The starting design was a nanobody of 116 residues, lying against a surface made mostly of beta strands on the bacterial ATP synthase epsilon chain. All structures and changes in binding described here came from computation, not from measurement.

Target sequence: MAQSQQLTLSVVTPESSIVTDVAVESIILPGEEGQLTILPGHINFITPLRPGTFAYKVGGEFQIAFLSGGFAQVFNGNVSVLAETLDMAQDLDLAATELSVAEYKRELEALKVGTAEYSALVEKRDFALAKIRTAQKKIH

Starting nanobody: EVQLVESGGGQVETGGSLRLSCQASGSTSRIVAMAWFRQRPGKEREFVATIFPRFNYPTYGSSVKGRFTISRDNAKSTVYLQMNSLKPEDTAVYYCYAYERYSESWGQGTQVTVSS

A model of the two together, with the target as the first chain:
Amino acid sequence: MAQSQQLTLSVVTPESSIVTDVAVESIILPGEEGQLTILPGHINFITPLRPGTFAYKVGGEFQIAFLSGGFAQVFNGNVSVLAETLDMAQDLDLAATELSVAEYKRELEALKVGTAEYSALVEKRDFALAKIRTAQKKIH
Amino acid sequence: EVQLVESGGGQVETGGSLRLSCQASGSTSRIVAMAWFRQRPGKEREFVATIFPRFNYPTYGSSVKGRFTISRDNAKSTVYLQMNSLKPEDTAVYYCYAYERYSESWGQGTQVTVSS
């Protein structure tokens, strides 16, 4: 780690500010290459985020949410998560999402691999699977 | 591809104000964030301020928070940096920066000089 700093978190969507300048112990983000963990002293960057589990630790406890995509920036220990949409894990409808995945899997059986229609449905399935992982509070 | 042109730099006394402008042109629809960085003599480029146009969310480096304001023209790919209460340590070349998902663009820079 290049430097020691307090880690603060802000979370926004285009519609609202969810969290503003909250001191946190750690932040977990769904990066394009996999899970990113941000600790105090992390170097400065901006990165795109995949649909997936976003979590942050305050008072020894994780707050866990699904974000549909967006960006994160880290500058001098200040982390901003800019989420297209954000849903807390406890607010996700696990049963309904599992039914959607089953339907997507069935529809994929009828589509030809390599077509745009097939690829779009794979994206929908993978998006729903990421929601399931978040609702189950799994952190990779 | 995005081209960035800064303007508004110059010389000002301590306590003064300047407003920098950065106009983006080219394929601007892919711009995710615009920012200002600065490079003081003999130092590395350092973060000054960012704004994400879609989120209208400004953030600031600790040394300029409360003194500088980043803003955006709603109709154009133009961002501004209003610099108030300027100090000699704000003397630097100020660079406009645009972040796209898979690339970044830099302007040529504009000199700001704050005299005692």

Residues were numbered sequentially along each chain, not by an antibody scheme. The binder's CDR2 loop laid F52, F55 and Y57 across a largely hydrophobic patch that included the target's V12, P14, I46, F71 and L82. In the same loop, T50 and T59 hydrogen-bonded to target Q73, and R54 formed a salt bridge with target E84. Framework residues F37 and F47 met target F75, while V32 of CDR1 and Y99 of CDR3 touched target F71, and binder R101 paired with target E32. Each variant was built from the best design so far, called the baseline, and compared with it.

The first variant combined Y to P at position 57 with Y to T at position 97. Per the model, the pair probably lowered affinity greatly. Y57 had rested on target V12, S80 and L82 and hydrogen-bonded to S80, whereas Y97 had only grazed target I46. Proline offers neither an aromatic ring nor a hydroxyl, but the variant could not be placed reliably, so its contacts remained unknown.

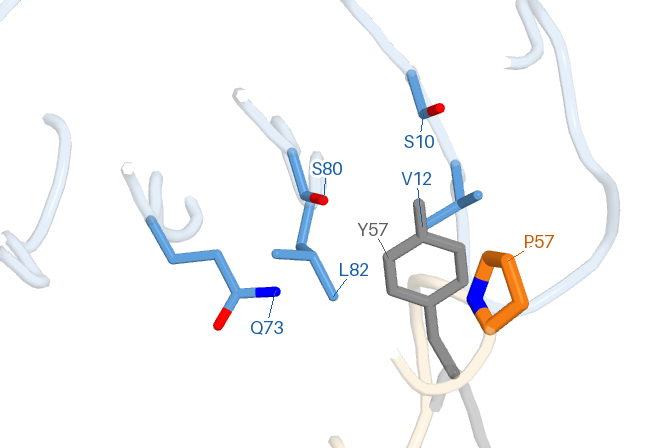
Y to P at position 57, laid onto the earlier pose, with the old side chain gray, the new one orange and target residues including V12, S80 and L82 blue. Throughout, dashed lines are the polar contacts of just the one model drawn; the description keeps to bonds found in a majority of the models.

With R to K at position 54 and Y to Q at position 99, the predicted grip neither tightened nor loosened. K54 preserved the positive charge, the salt bridge to target E84 and the contact with P14. Q99 still touched target I46 but no longer F71. The baseline stood.

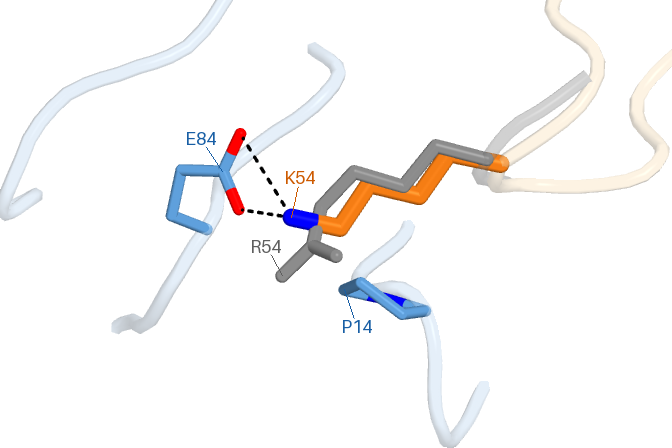
R to K at position 54, beside target P14 and E84.

A variant pairing F to W at position 52 with R to K at position 54 was expected to bind more tightly than the baseline. W52 retained the contacts with target I46, F71, Q73 and L82 and added a hydrogen bond to Q73, while K54 maintained the salt bridge. Tryptophan's ring NH, which phenylalanine lacks, plausibly helped, although neither mutation was tested alone. Both were carried forward.

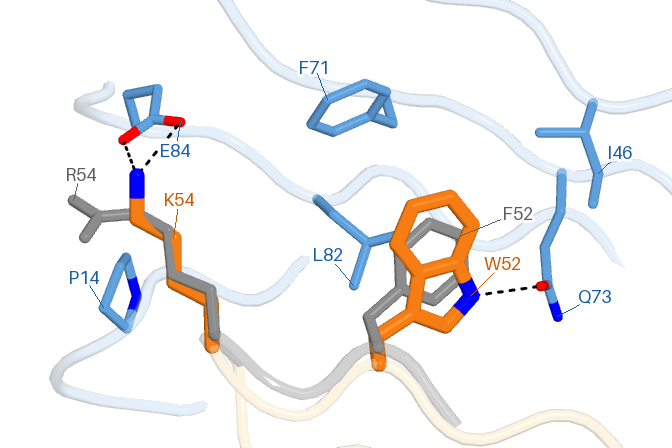
F to W at position 52 and R to K at position 54, with target residues including F71, Q73 and E84.

Together, V to S at position 32 and F to I at position 55 sharply lowered the computed affinity. F55 had spanned target V12, T13, P14, L82 and A83. In the different pose that resulted, I55 reached only P14, and S32 hydrogen-bonded to target E84, whereas valine had touched F71. Either loss of hydrophobic surface could have been responsible.

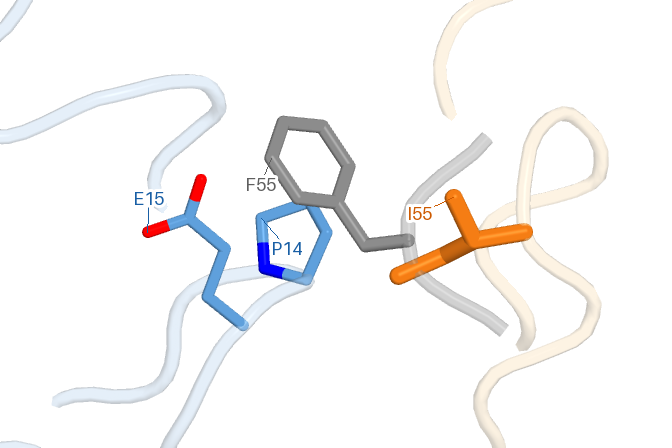
F to I at position 55 near target P14 and E15, with the old binder laid onto the new pose.

After Y to R at position 57, the modelled grip loosened greatly. The nanobody sat differently, with R57 against target P14 and S16 instead of V12, S80 and L82. A flexible, charged side chain seemed a poor substitute for a ring on that mostly nonpolar patch.

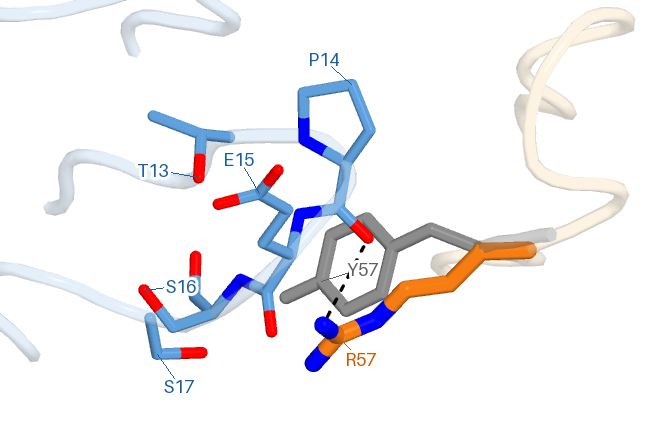
Y to R at position 57 near target P14 and S16, with the old binder laid onto the new pose.

The variant with T to S at position 59 was predicted to bind far less tightly than the baseline. The hydrogen bond to target Q73 disappeared, and in a new pose S59 merely brushed target V12. Serine retains the hydroxyl, so threonine's methyl group may have served to orient it.

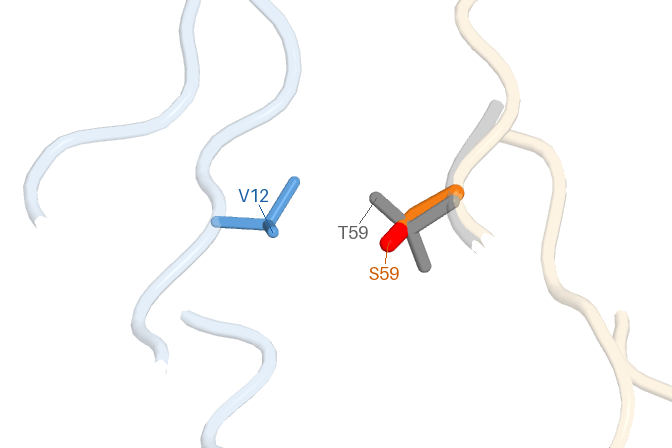
T to S at position 59 near target V12, with the old binder laid onto the new pose.

According to the model, F to W at position 55 probably boosted affinity. W55 kept all of phenylalanine's partners, extended to target F71 and hydrogen-bonded to the backbone of target A83. The larger ring and its NH apparently outweighed a lost contact between binder Y102 and target P48. This mutation joined the baseline.

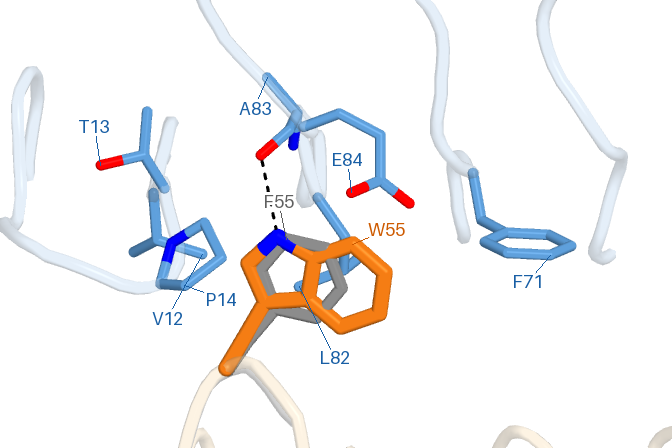
F to W at position 55, among target residues including P14, F71, L82 and A83.

With T to N at position 50, the computed grip became much looser. Threonine had hydrogen-bonded to target Q73, which asparagine scarcely reached. The pose shifted, separating binder F37 from target F75 and costing binder Y102 its packing against target E32. The site seemed to need a particular geometry as well as polarity.

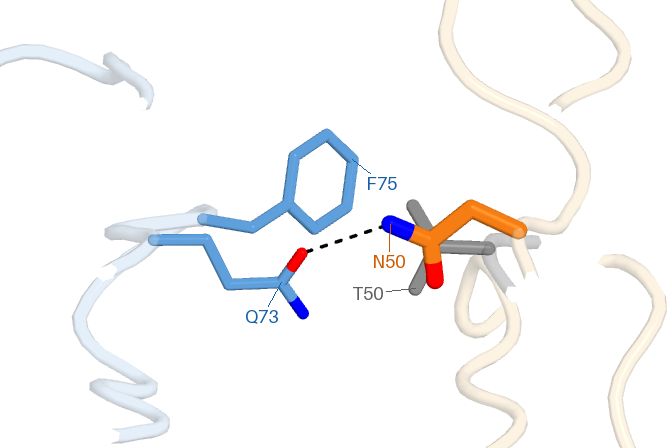
T to N at position 50, beside target Q73 and F75.

A variant carrying Y to K at position 57 and Y to L at position 102 was expected to bind far more weakly. The tyrosines had hydrogen-bonded to target S80 and E32, respectively. In the rearranged complex, K57 lay against target P14 and L102 against target E123. This variant alone could not apportion the loss.

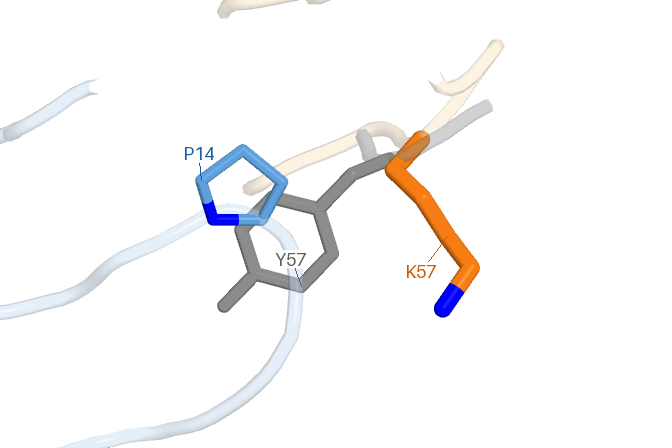
Y to K at position 57 near target P14, with the old binder laid onto the new pose.

In the model, R to F at position 101 left affinity about the same. F101 gave up the salt bridge to target E32 but still leaned on P48 and F71, suggesting that nonpolar contact could suffice here. The baseline kept its arginine.

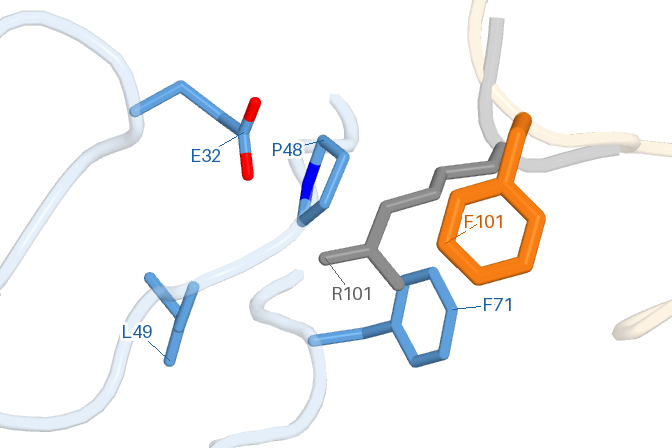
R to F at position 101, with target E32, P48, L49 and F71.

After K to G at position 54, the predicted grip slackened drastically. Lysine had touched target P14 and paired with E84, whereas glycine made no lasting contact and the pose changed. The missing charge, lost packing and added loop flexibility could each have contributed.

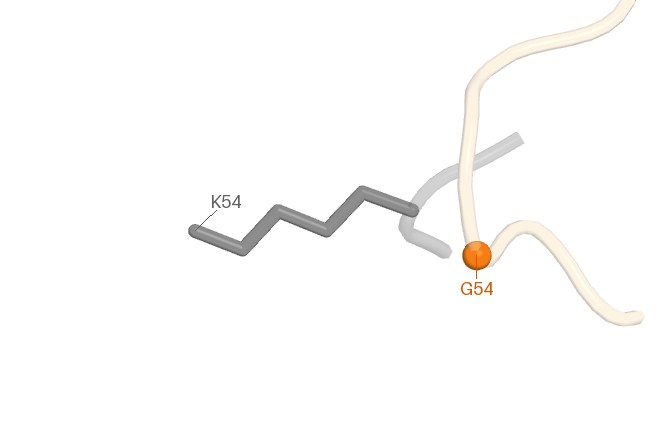
K to G at position 54, with the old binder laid onto the new pose and no target residue close enough to draw.

The variant with only Y to K at position 57 was predicted to bind less tightly than the baseline. Again the pose changed, and lysine met target P14 in place of tyrosine's V12, S80 and L82. This mutation was thus unfavorable by itself, though less so than when paired with leucine at position 102.

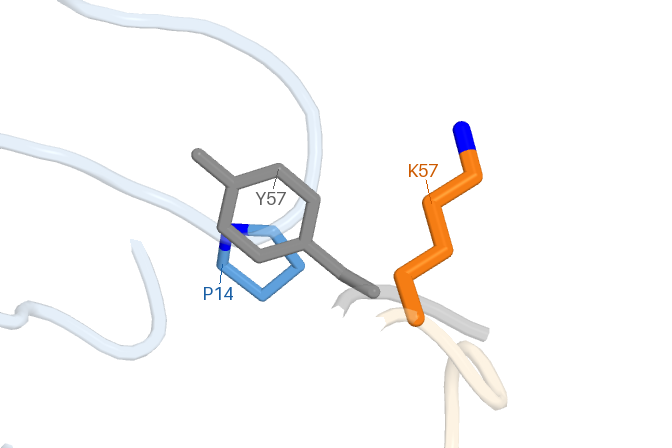
Y to K at position 57 beside target P14, with the old binder superimposed on the new pose.

Combining T to S at position 50 with W to D at position 52 cut the modelled affinity severely. Both original residues had hydrogen-bonded to target Q73, and W52 had also covered target I46, F71 and L82. No dependable pose emerged. Burying aspartate's charge there would probably be costly, but the two effects were not separated.

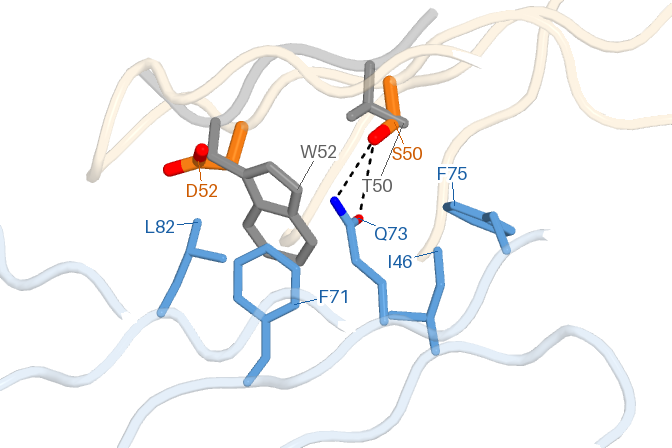
W to D at position 52 and T to S at position 50, with target residues including I46, F71 and Q73.

With Y to F at position 99 and R to S at position 101, the computed grip hardly changed. F99 held target I46 and F71 and added T47. S101 touched only target F71, losing E32 and P48, while binder Y102 picked up P48. These exchanges may have balanced out, and neither mutation was retained.

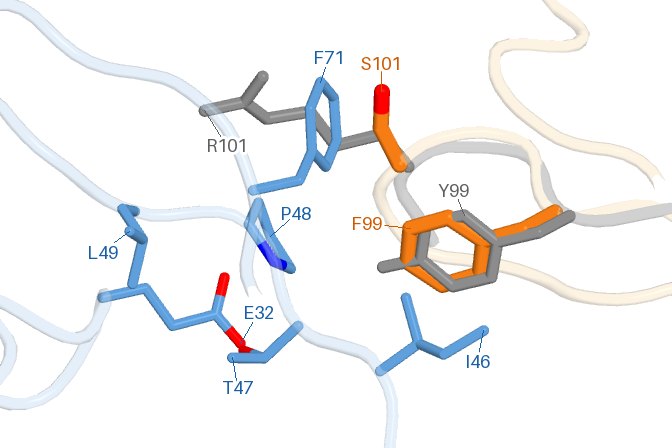
Y to F at position 99 and R to S at position 101, with target residues including E32, I46 and F71.

The variant bearing W to S at position 55 and Y to F at position 57 was expected to bind much less tightly. The hydrogen bonds to target A83 and S80 vanished. In another pose, S55 bonded to the backbone of target P14, and F57 lay against target P14 and S16. These contacts apparently could not replace the broad coverage of target V12 and L82.

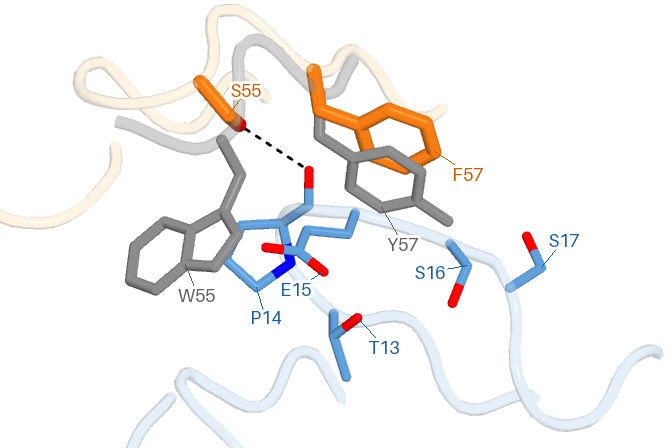
W to S at position 55 and Y to F at position 57 near target P14 and S16, with the old binder laid onto the new pose.

Per the model, W to F at position 52 with W to Y at position 55 probably lowered affinity steeply. F52 lost target I46 and the hydrogen bond to Q73. Y55 lost target F71 and exchanged the bond to A83 for bonds to E84 and the L82 backbone. Binder Y102 also stopped resting on target E32. The new hydrogen bonds did not appear to compensate for these losses.

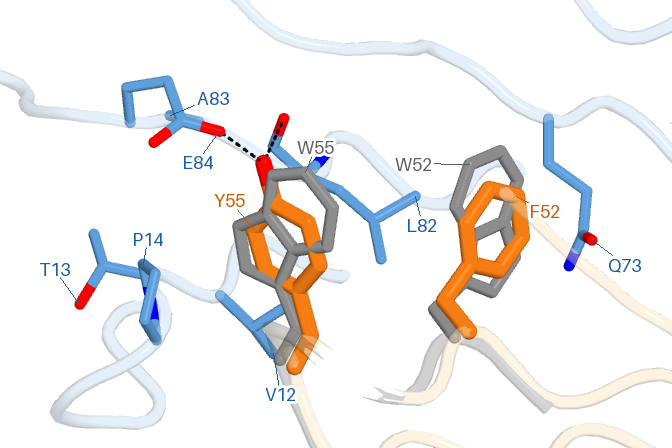
W to Y at position 55 and W to F at position 52, with target residues including Q73, L82 and E84.

After R to K at position 30 and P to I at position 58, the predicted grip tightened. Neither position, in CDR1 and CDR2 respectively, touched the target consistently before or after, so their contacts did not explain the gain. Elsewhere, binder R101 acquired a hydrogen bond to the backbone of target L49, possibly through an indirect loop adjustment. Both mutations entered the baseline.

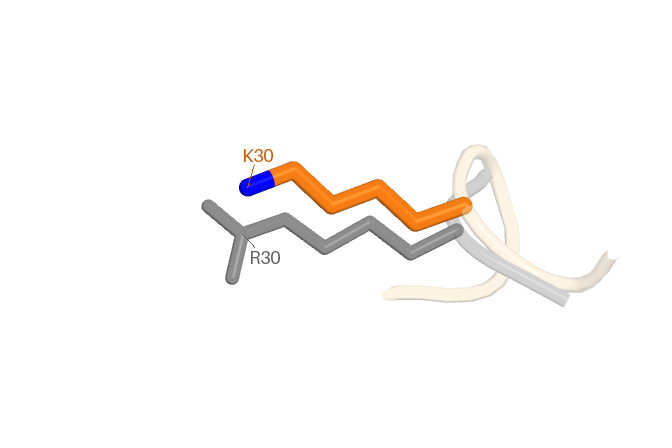
R to K at position 30, with no target residue close enough to draw.

The variant with Y to L at position 102 was expected to bind about as well as the baseline. Tyrosine's hydrogen bond and packing with target E32 gave way to a leucine contact with target P48, and binder R101 lost its bond to target L49. The new nonpolar contact may have offset those losses. The mutation was not kept.

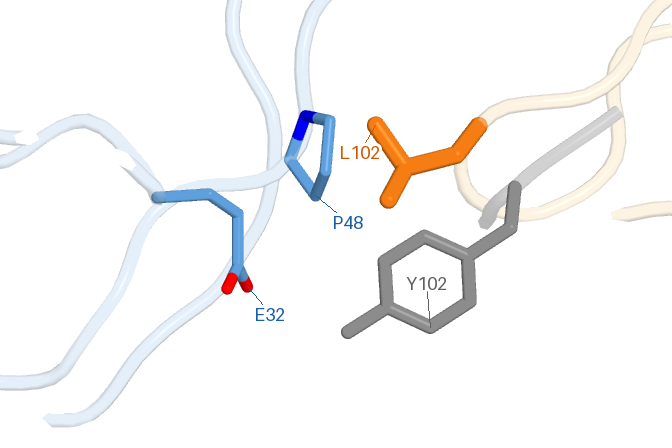
Y to L at position 102, beside target E32 and P48.

The best design overall therefore carried K30, W52, K54, W55 and I58. It was predicted to bind far better than the starting nanobody, and its interface was modelled with confidence.

Final nanobody: EVQLVESGGGQVETGGSLRLSCQASGSTSKIVAMAWFRQRPGKEREFVATIWPKWNYITYGSSVKGRFTISRDNAKSTVYLQMNSLKPEDTAVYYCYAYERYSESWGQGTQVTVSS

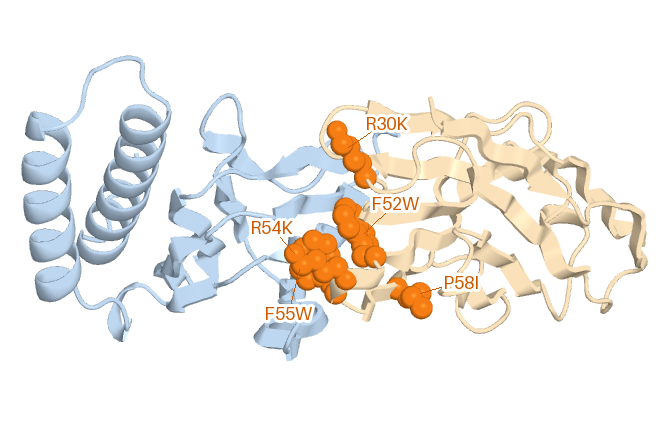
The final complex, with the target pale blue, the binder pale orange and the side chains that differ from the start as orange spheres.

Against this target, the predictions favored an interface carried by CDR2, with aromatic side chains that both cover hydrophobic strands and form hydrogen bonds: W52 to target Q73, W55 to the backbone of target A83, and Y57 to target S80. They also favored threonines at positions 50 and 59 facing target Q73, and lysine or arginine at position 54 opposite target E84. Binder F37 and F47 covered target F75 but were never varied, and K30 and I58 were tested only as a pair. CDR3 positions 99, 101 and 102 tolerated several replacements that preserved some packing. The changes to avoid, by these predictions, were smaller or charged residues at the three CDR2 aromatic sites, glycine at position 54, and even similar polar substitutes for the two threonines.